A histidine in a loop is the most distinctive residue of this site on a bacterial ankyrin repeat domain-containing protein. The starting nanobody meets it with both CDR1 and CDR3, while CDR2 rests against nearby helices. All structures and binding changes here are computed by a model that assesses predicted interfaces, and none is measured.

Target sequence: MQNRELPPPIDPAVVREYVLNAHGDLARVEQLIAQEPRLVNAVWDWGGGDWESGLGAAAHTGRKEIARFLLAHGARIDLFAAAMLDQLEIVRATLEAFPSALHVPGPHGIPLLAHAKIGGADSVVAHLEALLSREEQ

Starting nanobody: QVQLAESGGGLVQPGGSLRLSCSASGGIDLLIDMGWYRQAPGKQRELVASIYMYNPKVTNYADSVKGRFTISRDNVEKRVYLEMNNLKPEDTAVYYCNARVLRVNYWGQGTQVTVSS

Structure prediction before any mutation:
């Protein structure tokens, strides 16, 4: 049985450009994904282990149009994007299973609650604030 | 290198108003938030107000300044303003501009605000 040949890794410069533009430039993201669809789940280390995916960039910037485009093209949903998009059932279930996730920051050290606030995700904000208030007691 | 230029401090009577300004330049791609911290003599530096650069409606205020202070920003010029109204003697401190780029915090040199009758 012959080993499969893999294509070369995507150029790191292209990965960086993709993640950078996922912070606010839908048109450029669309172009890059059209040219290389396998970018959709690419992740970039900004340094010091500050890893960020394109969906992660769209999540903390509140760019719902970019987040939905990436999800439609196979981006893997995560807790932070779910919070920004007001996906309460995903957030609740995740925190019930893994309560410590409440305090694990997203890219750039941005808290989970901040993602929900950026997205105007009122139900997730209310849920997270209730959890945080209980811990203060 | 990220550089912060602050202005607007001074001496004011209780009940007075001041406006602080801070601009960020150099290396500021992915500027996450900006804000103001203050430090009174013998006290720890504390958050006064912060604003998210991607959505100006996302702000945070110290309880002691809510309703009296307002933070705002000009994203084109990467500038943040702190409007301080109804100033009290306990607001006396050195006020430091803060900018966070990715995970790194940058600080201004500080500007003195003194509220004295």
């Amino acid at each position: 049985m012959q080993n499969r040949e893999l294509p070369p890794p995507i150029d790191p410069a292209v990965v960086r450009e993709y993640v950078l533009n996922a912070h606010g430039d839908l048109a450029r993201v669309e172009q890059l994904i059209a040219q290389e669809p396998r970018l959709v789940n690419a992740v970039w280390d900004w340094g010091g282990g500050d890893w960020e995916s394109g969906l992660g960039a769209a999540a903390h910037t509140g760019r719902k149009e970019i987040a939905r485009f990436l999800l439609a093209h196979g981006a893997r949903i995560d807790l932070f994007a779910a919070a920004m998009l007001d996906q309460l059932e995903i957030v609740r279930a995740t925190l019930e299973a893994f309560p410590s996730a409440l305090h694990v920051p997203g890219p750039h050290g941005i808290p989970l609650l901040a993602h929900a606030k950026i997205g105007g995700a009122d139900s997730v904000v209310a849920h997270l604030e209730a959890l945080l208030s209980r811990e203060e007691q | 290198q990220v550089q912060l230029a602050e202005s607007g401090g001074g001496l004011v009577q209780p009940g007075g108003s001041l406006r602080l300004s801070c601009s960020a330049s150099g290396g500021i791609d992915l500027l996450i938030d900006m804000g103001w911290y203050r430090q009174a003599p013998g006290k720890q530096r504390e958050l006064v107000a912060s604003i998210y650069m991607y959505n100006p409606k996302v702000t945070n205020y110290a309880d002691s300044v809510k309703g009296r202070f307002t933070i705002s920003r000009d994203n084109v010029e990467k500038r943040v303003y702190l409007e301080m109204n109804n100033l009290k003697p306990e607001d006396t401190a050195v006020y430091y501009c803060n900018a966070r780029v990715l995970r790194v915090n940058y600080w201004g040199q500080g500007t003195q605000v003194t509220v004295s009758s």

Numbering runs sequentially along each chain and follows no antibody scheme. The histidine is the target's His108, and every substitution is in the nanobody.

## Round 1: R103Q

R103Q, in CDR3, is predicted to be neutral. Arg103 lies against target Asp50 and His108 and forms a salt bridge with the aspartate, whereas glutamine keeps only the histidine contact. The charge pair seems dispensable in this background, but with nothing gained, the starting sequence remains the working design.

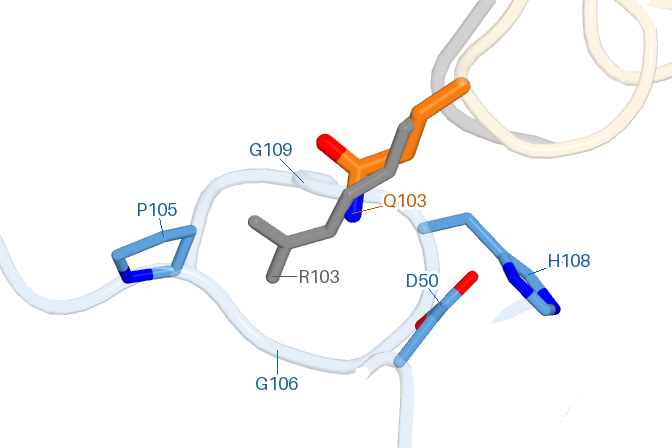
R103Q near target Asp50 and His108, with the old side chain gray, the new one orange and target residues blue. Throughout, dashed lines are the polar contacts of just the one model drawn; the text follows the consensus of the predictions, so the two can differ.

## Round 2: L30I+L102K

Together, L30I+L102K are predicted to be beneficial. In CDR1, Ile30 retains leucine's contacts with target Leu20, His23 and Trp46 and adds His108. In CDR3, Lys102 touches target Trp46 and His108 as leucine did, plausibly through its hydrocarbon stem. The different branching of isoleucine may fit better, but neither substitution can be credited separately. Both enter the working design.

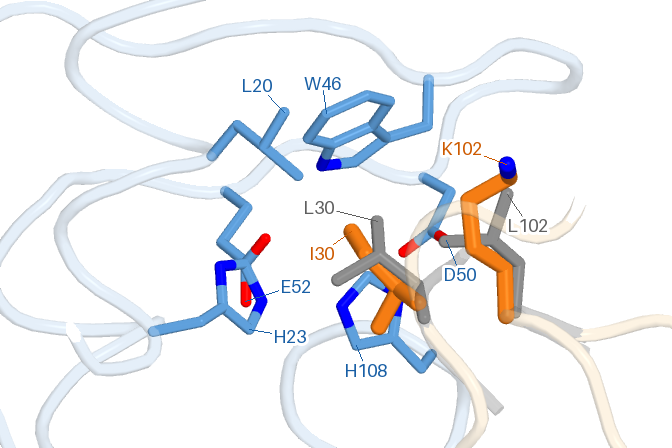
L30I+L102K with target Leu20, His23, Trp46 and His108.

## Round 3: I30F

I30F is predicted to be strongly deleterious. The model cannot place the variant reliably, so there are no new contacts to inspect. A phenyl ring is probably too bulky for the space among target Leu20, His23, Trp46 and His108. Ile30 stays.

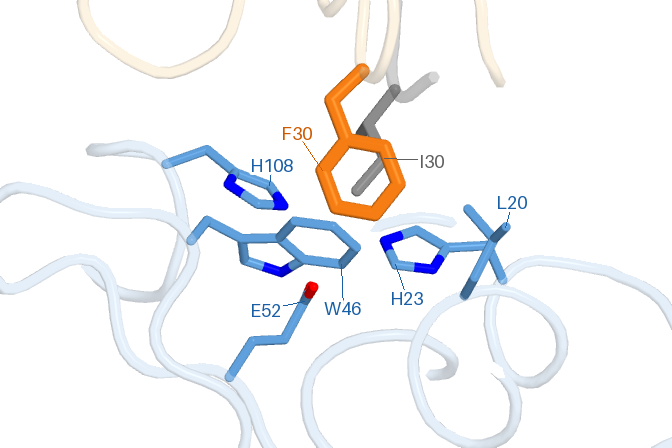
I30F among target Leu20, His23, Trp46 and His108.

## Round 4: Y54V

In CDR2, Y54V is predicted to be beneficial. Valine touches target Thr61, just as tyrosine did. The difference appears at the nanobody's Tyr52, which gives up its hydrogen bonds to the side chain and backbone of target His60 and gains contact with target Ala114. A smaller neighbor may let the loop settle into packing that outweighs those bonds. Val54 is carried forward.

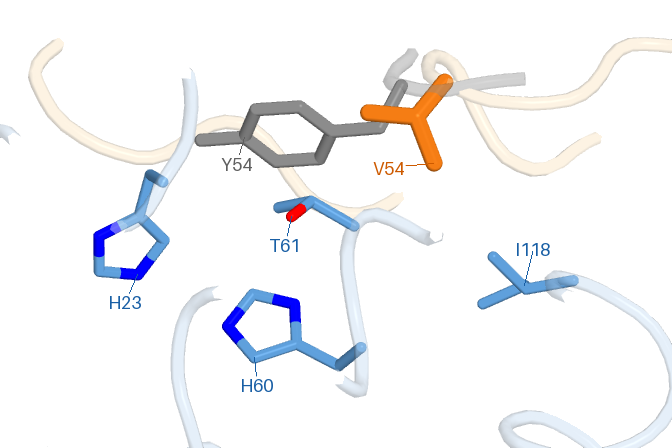
Y54V beside target His60, Thr61 and Ile118.

## Round 5: R103Q

R103Q, now made in the updated working design, is predicted to be strongly deleterious. Arg103 still pairs with target Asp50 and touches His108 going into this round, and without it no dependable complex emerges. The same substitution was neutral in round 1, so its effect depends on the surrounding sequence, although the contacts do not show why. Arginine is retained.

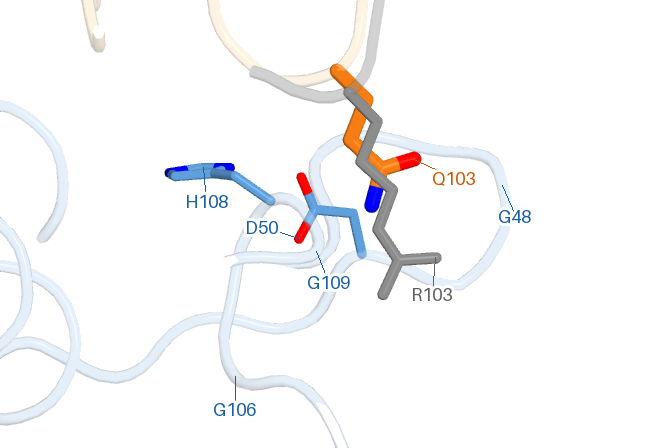
R103Q with target Asp50, Gly106 and His108.

## Round 6: R100Y

The prediction for R100Y, in CDR3, is strongly deleterious. Arg100 donates a hydrogen bond to the backbone of target His108, and the tyrosine variant has no trustworthy binding geometry. A rigid ring presumably cannot deliver a donor to the spot that a long, flexible arginine reaches. The working design keeps Arg100.

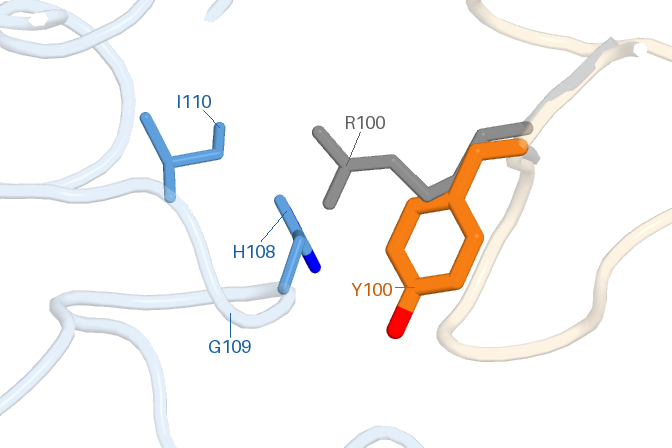
R100Y laid onto the earlier design's pose, beside target His108, Gly109 and Ile110.

## Round 7: D29E

D29E, in CDR1, is predicted to be beneficial. Asp29 forms a salt bridge with target Arg16 in the working design, and glutamate preserves it while also reaching target Leu20. The extra methylene likely provides some nonpolar contact with the helix while leaving the charges paired. Glu29 joins the working design.

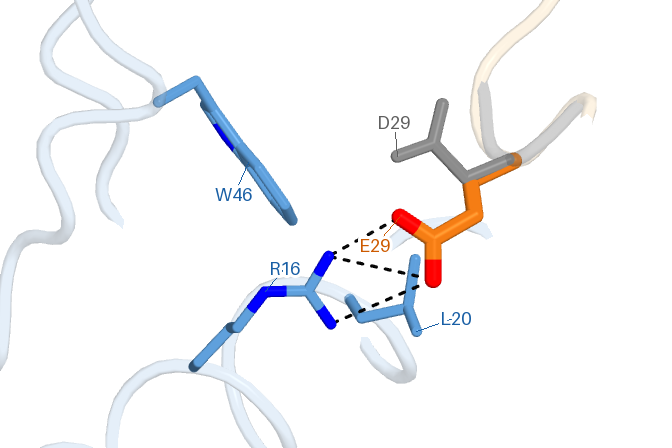
D29E near target Arg16, Leu20 and Trp46.

## Round 8: V58F

V58F, in CDR2, comes out as strongly deleterious in the prediction. Phenylalanine meets target Lys117 and Ile118 as valine did, but its neighbors shift. Nanobody Tyr52 loses target Ala114, and nanobody Asn55 trades a hydrogen bond to the backbone of target Ile118 for simple contact with that residue. The larger ring appears to disturb the seating of the loop, and Val58 stays.

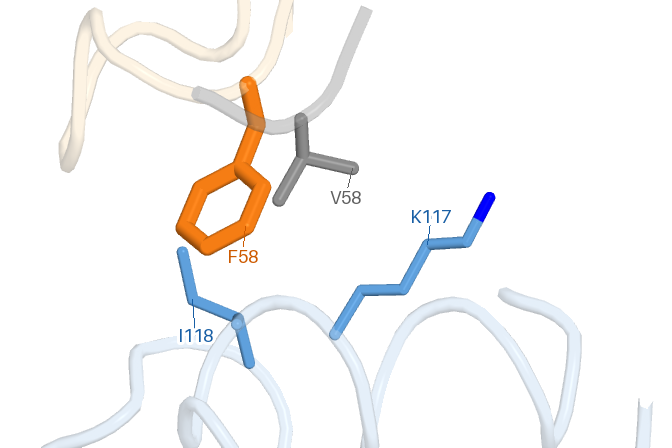
V58F against target Lys117 and Ile118.

## Round 9: I30K

I30K is predicted to be strongly deleterious. No convincing bound arrangement is found. Isoleucine sits among the aliphatic and ring side chains of target Leu20, His23, Trp46 and His108, where lysine would probably pay heavily for shedding the water around its charge. The substitution is dropped.

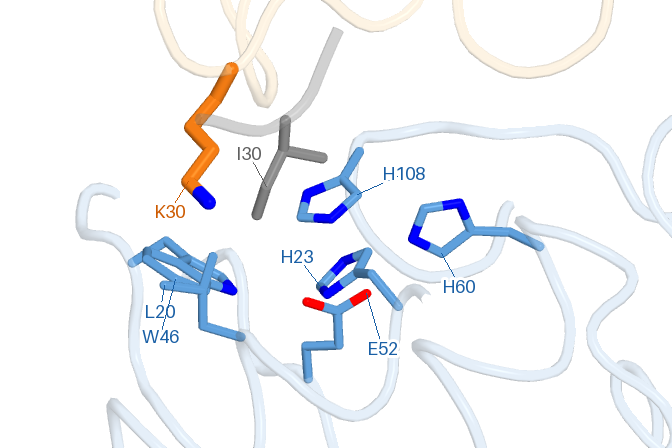
I30K with target Leu20, His23, Trp46, Glu52 and His108.

## Round 10: I30L+R100K

The pair I30L+R100K is predicted to be strongly deleterious. Leu30 loses contact with target His108, although Lys100 keeps the hydrogen bond to that residue's backbone.

CDR2 also rearranges. Its Tyr52 leaves target Ala114 and regains the hydrogen bonds to His60, its Val54 loses target Thr61, and its Asn55 touches target Ile118 without the backbone bond. Conservative substitutions can apparently shift the whole interface. Their separate effects are unknown, and neither is kept.

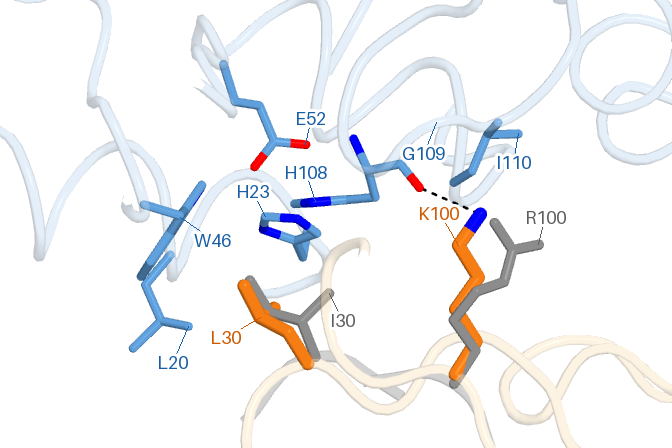
I30L+R100K with target Leu20, His23, Trp46, His108 and Ile110.

## Round 11: V54I

For V54I, the predicted effect is strongly deleterious. Both side chains touch target Thr61, so the contacts do not explain the result. Since valine also outperformed tyrosine, room here may be limited. Val54 remains.

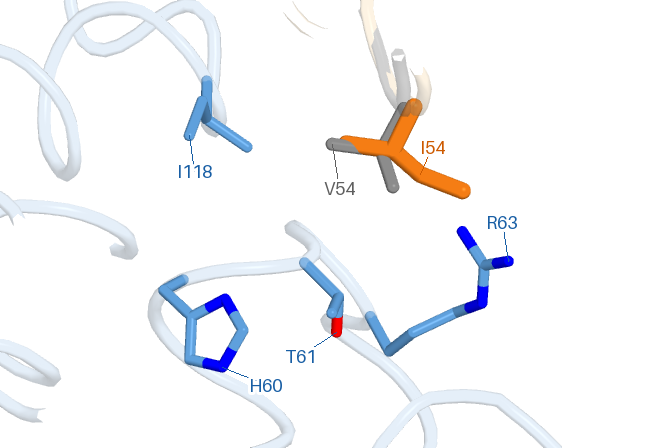
V54I near target His60, Thr61 and Arg63.

## Round 12: E29G

E29G is predicted to be strongly deleterious. Glycine has no side chain to pair with target Arg16 or lean on Leu20, and the nanobody's placement becomes uncertain. Losing those interactions, perhaps along with a more flexible CDR1, is the likely cause. Glu29 is retained.

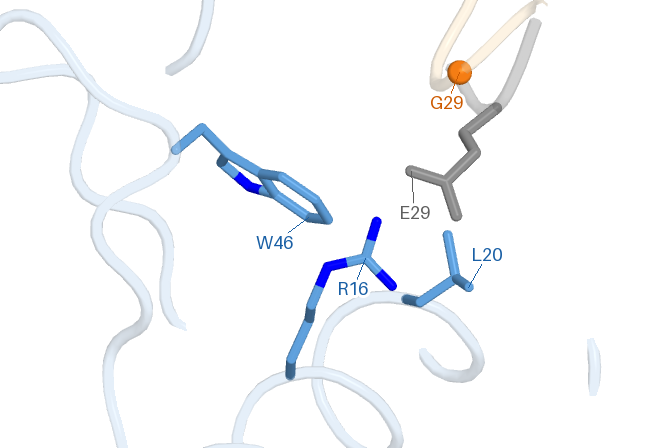
E29G beside target Arg16, Leu20 and Trp46.

## Round 13: Y52L

In CDR2, Y52L is predicted to be strongly deleterious. Tyr52 rests on target Ala114 and Ile118, while the leucine variant yields no reliable complex. Hydrophobicity alone seems insufficient on this helix, and the reach or flat shape of the ring may matter. The tyrosine stays.

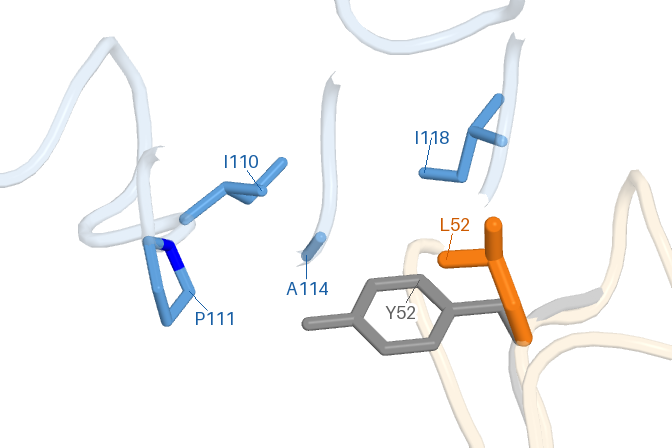
Y52L laid onto the earlier design's pose, with target Ile110, Pro111, Ala114 and Ile118.

## Round 14: K102Y+R103W

Combined, K102Y+R103W are predicted to be strongly deleterious. In the working design, Lys102 lies against target Trp46 and His108, and Arg103 against target Asp50 and His108, by now without a salt bridge. The model settles on no clear pose for the variant. Adjacent aromatics may crowd this part of CDR3, but the round cannot apportion the loss, and both are discarded.

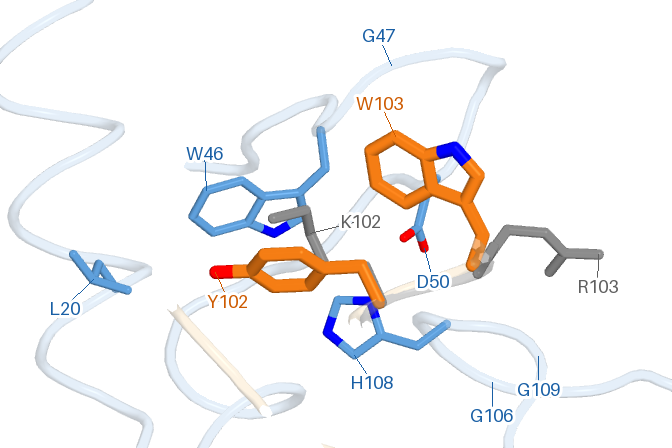
K102Y+R103W laid onto the earlier design's pose, near target Trp46, Asp50 and His108.

## Round 15: K102F

K102F is predicted to be strongly deleterious. A ring might seem a natural partner for target Trp46 and His108, yet the variant cannot be positioned with confidence. Both leucine and lysine make these contacts, which suggests that the space suits an aliphatic chain better than a rigid ring. Lys102 remains.

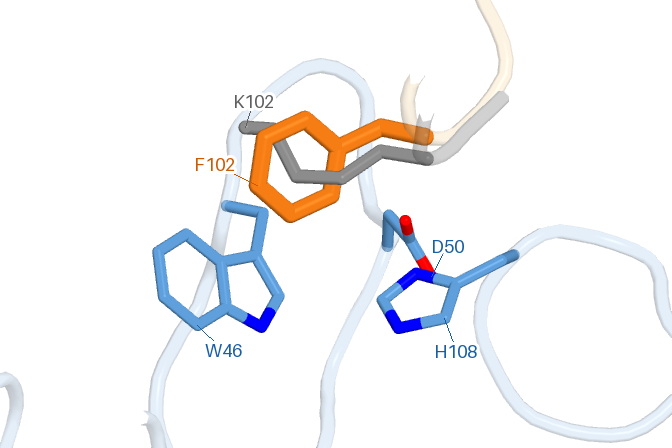
K102F with target Trp46, Asp50 and His108.

## Round 16: E29V+V58D

A strongly deleterious effect is predicted for E29V+V58D. With no credible pose, only the old contacts offer clues. Val29 cannot form the salt bridge to target Arg16, and Asp58 would put a charge against target Ile118, even with Lys117 available as a partner. Either or both could be responsible, and the working design is unchanged.

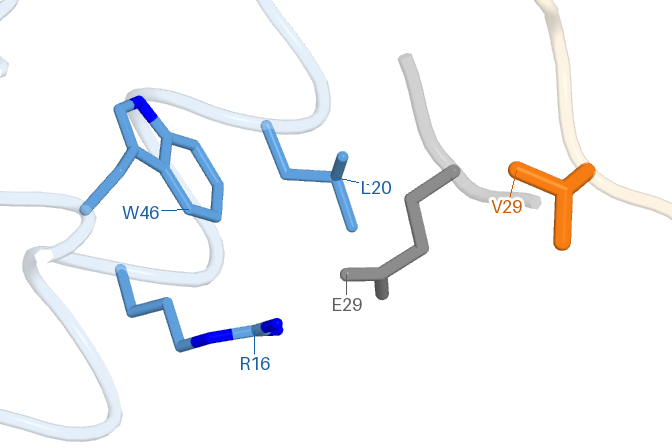
E29V laid onto the earlier design's pose, beside target Arg16, Leu20 and Trp46.

## Round 17: R103F

R103F is predicted to be strongly deleterious. Phenylalanine keeps the contacts with target Asp50 and His108 and adds Gly109, so lost packing is not an evident cause. A positive, polar group probably suits the neighboring aspartate better than a nonpolar ring, even without a direct salt bridge. Arg103 stays.

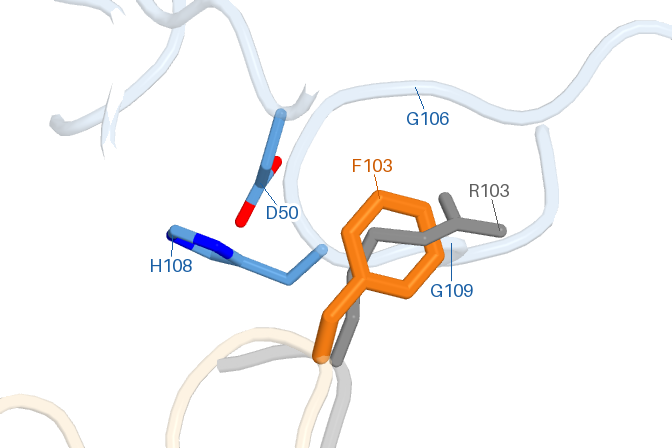
R103F near target Asp50, His108 and Gly109.

## Round 18: R103G

With R103G, the prediction is strongly deleterious. Glycine only grazes target Asp50 and His108, and nanobody Lys102 now comes close to target Arg16, another positive charge. Removing the arginine may thus cost packing and let CDR3 drift into repulsion. The substitution is not kept.

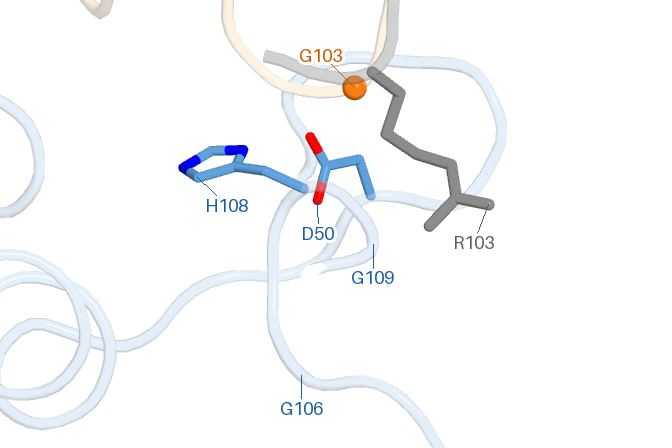
R103G with target Asp50, Gly106, His108 and Gly109.

## The resulting design

The best design carries D29E+L30I+Y54V+L102K. Its interface is modelled with confidence, and it is predicted to bind far better than the starting nanobody.

Final sequence: QVQLAESGGGLVQPGGSLRLSCSASGGIEILIDMGWYRQAPGKQRELVASIYMVNPKVTNYADSVKGRFTISRDNVEKRVYLEMNNLKPEDTAVYYCNARVKRVNYWGQGTQVTVSS

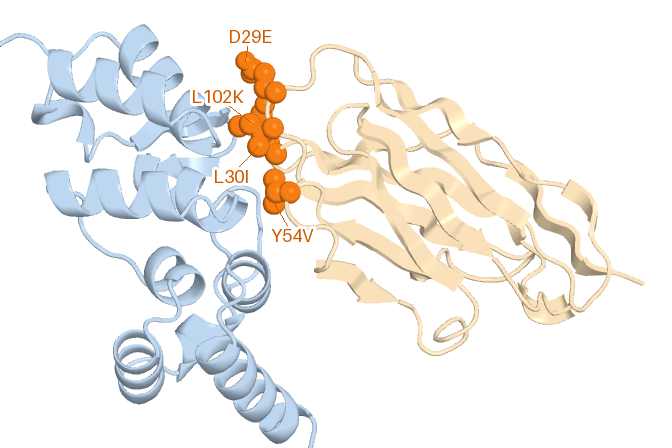
The whole final complex, with the target pale blue, the nanobody pale orange and side chains that differ from the start as orange spheres.

The predictions favor a binder that surrounds target His108 with CDR1 and CDR3. In CDR1, that means isoleucine at position 30, fitted among target Leu20, His23, Trp46 and His108, and glutamate at 29 to reach target Arg16 and Leu20. Nanobody Ile32 also touches target His108 and Ile110, but was never varied. In CDR3, the favored set is arginine at 100 for the bond to the histidine's backbone, an aliphatic stem such as lysine's at 102, and arginine at 103 beside target Asp50.

In CDR2, the predictions favor compact valines at 54 and 58, with Tyr52 on target Ala114 and Ile118 and the unvaried Asn55 bonded to the backbone of target Ile118. They argue against aromatics at 30, 54, 58, 100, 102 or 103, lysine at 30, leucine at 52, and removing the charged side chains at 29 and 103. At 54, even the small step up to isoleucine is disfavored.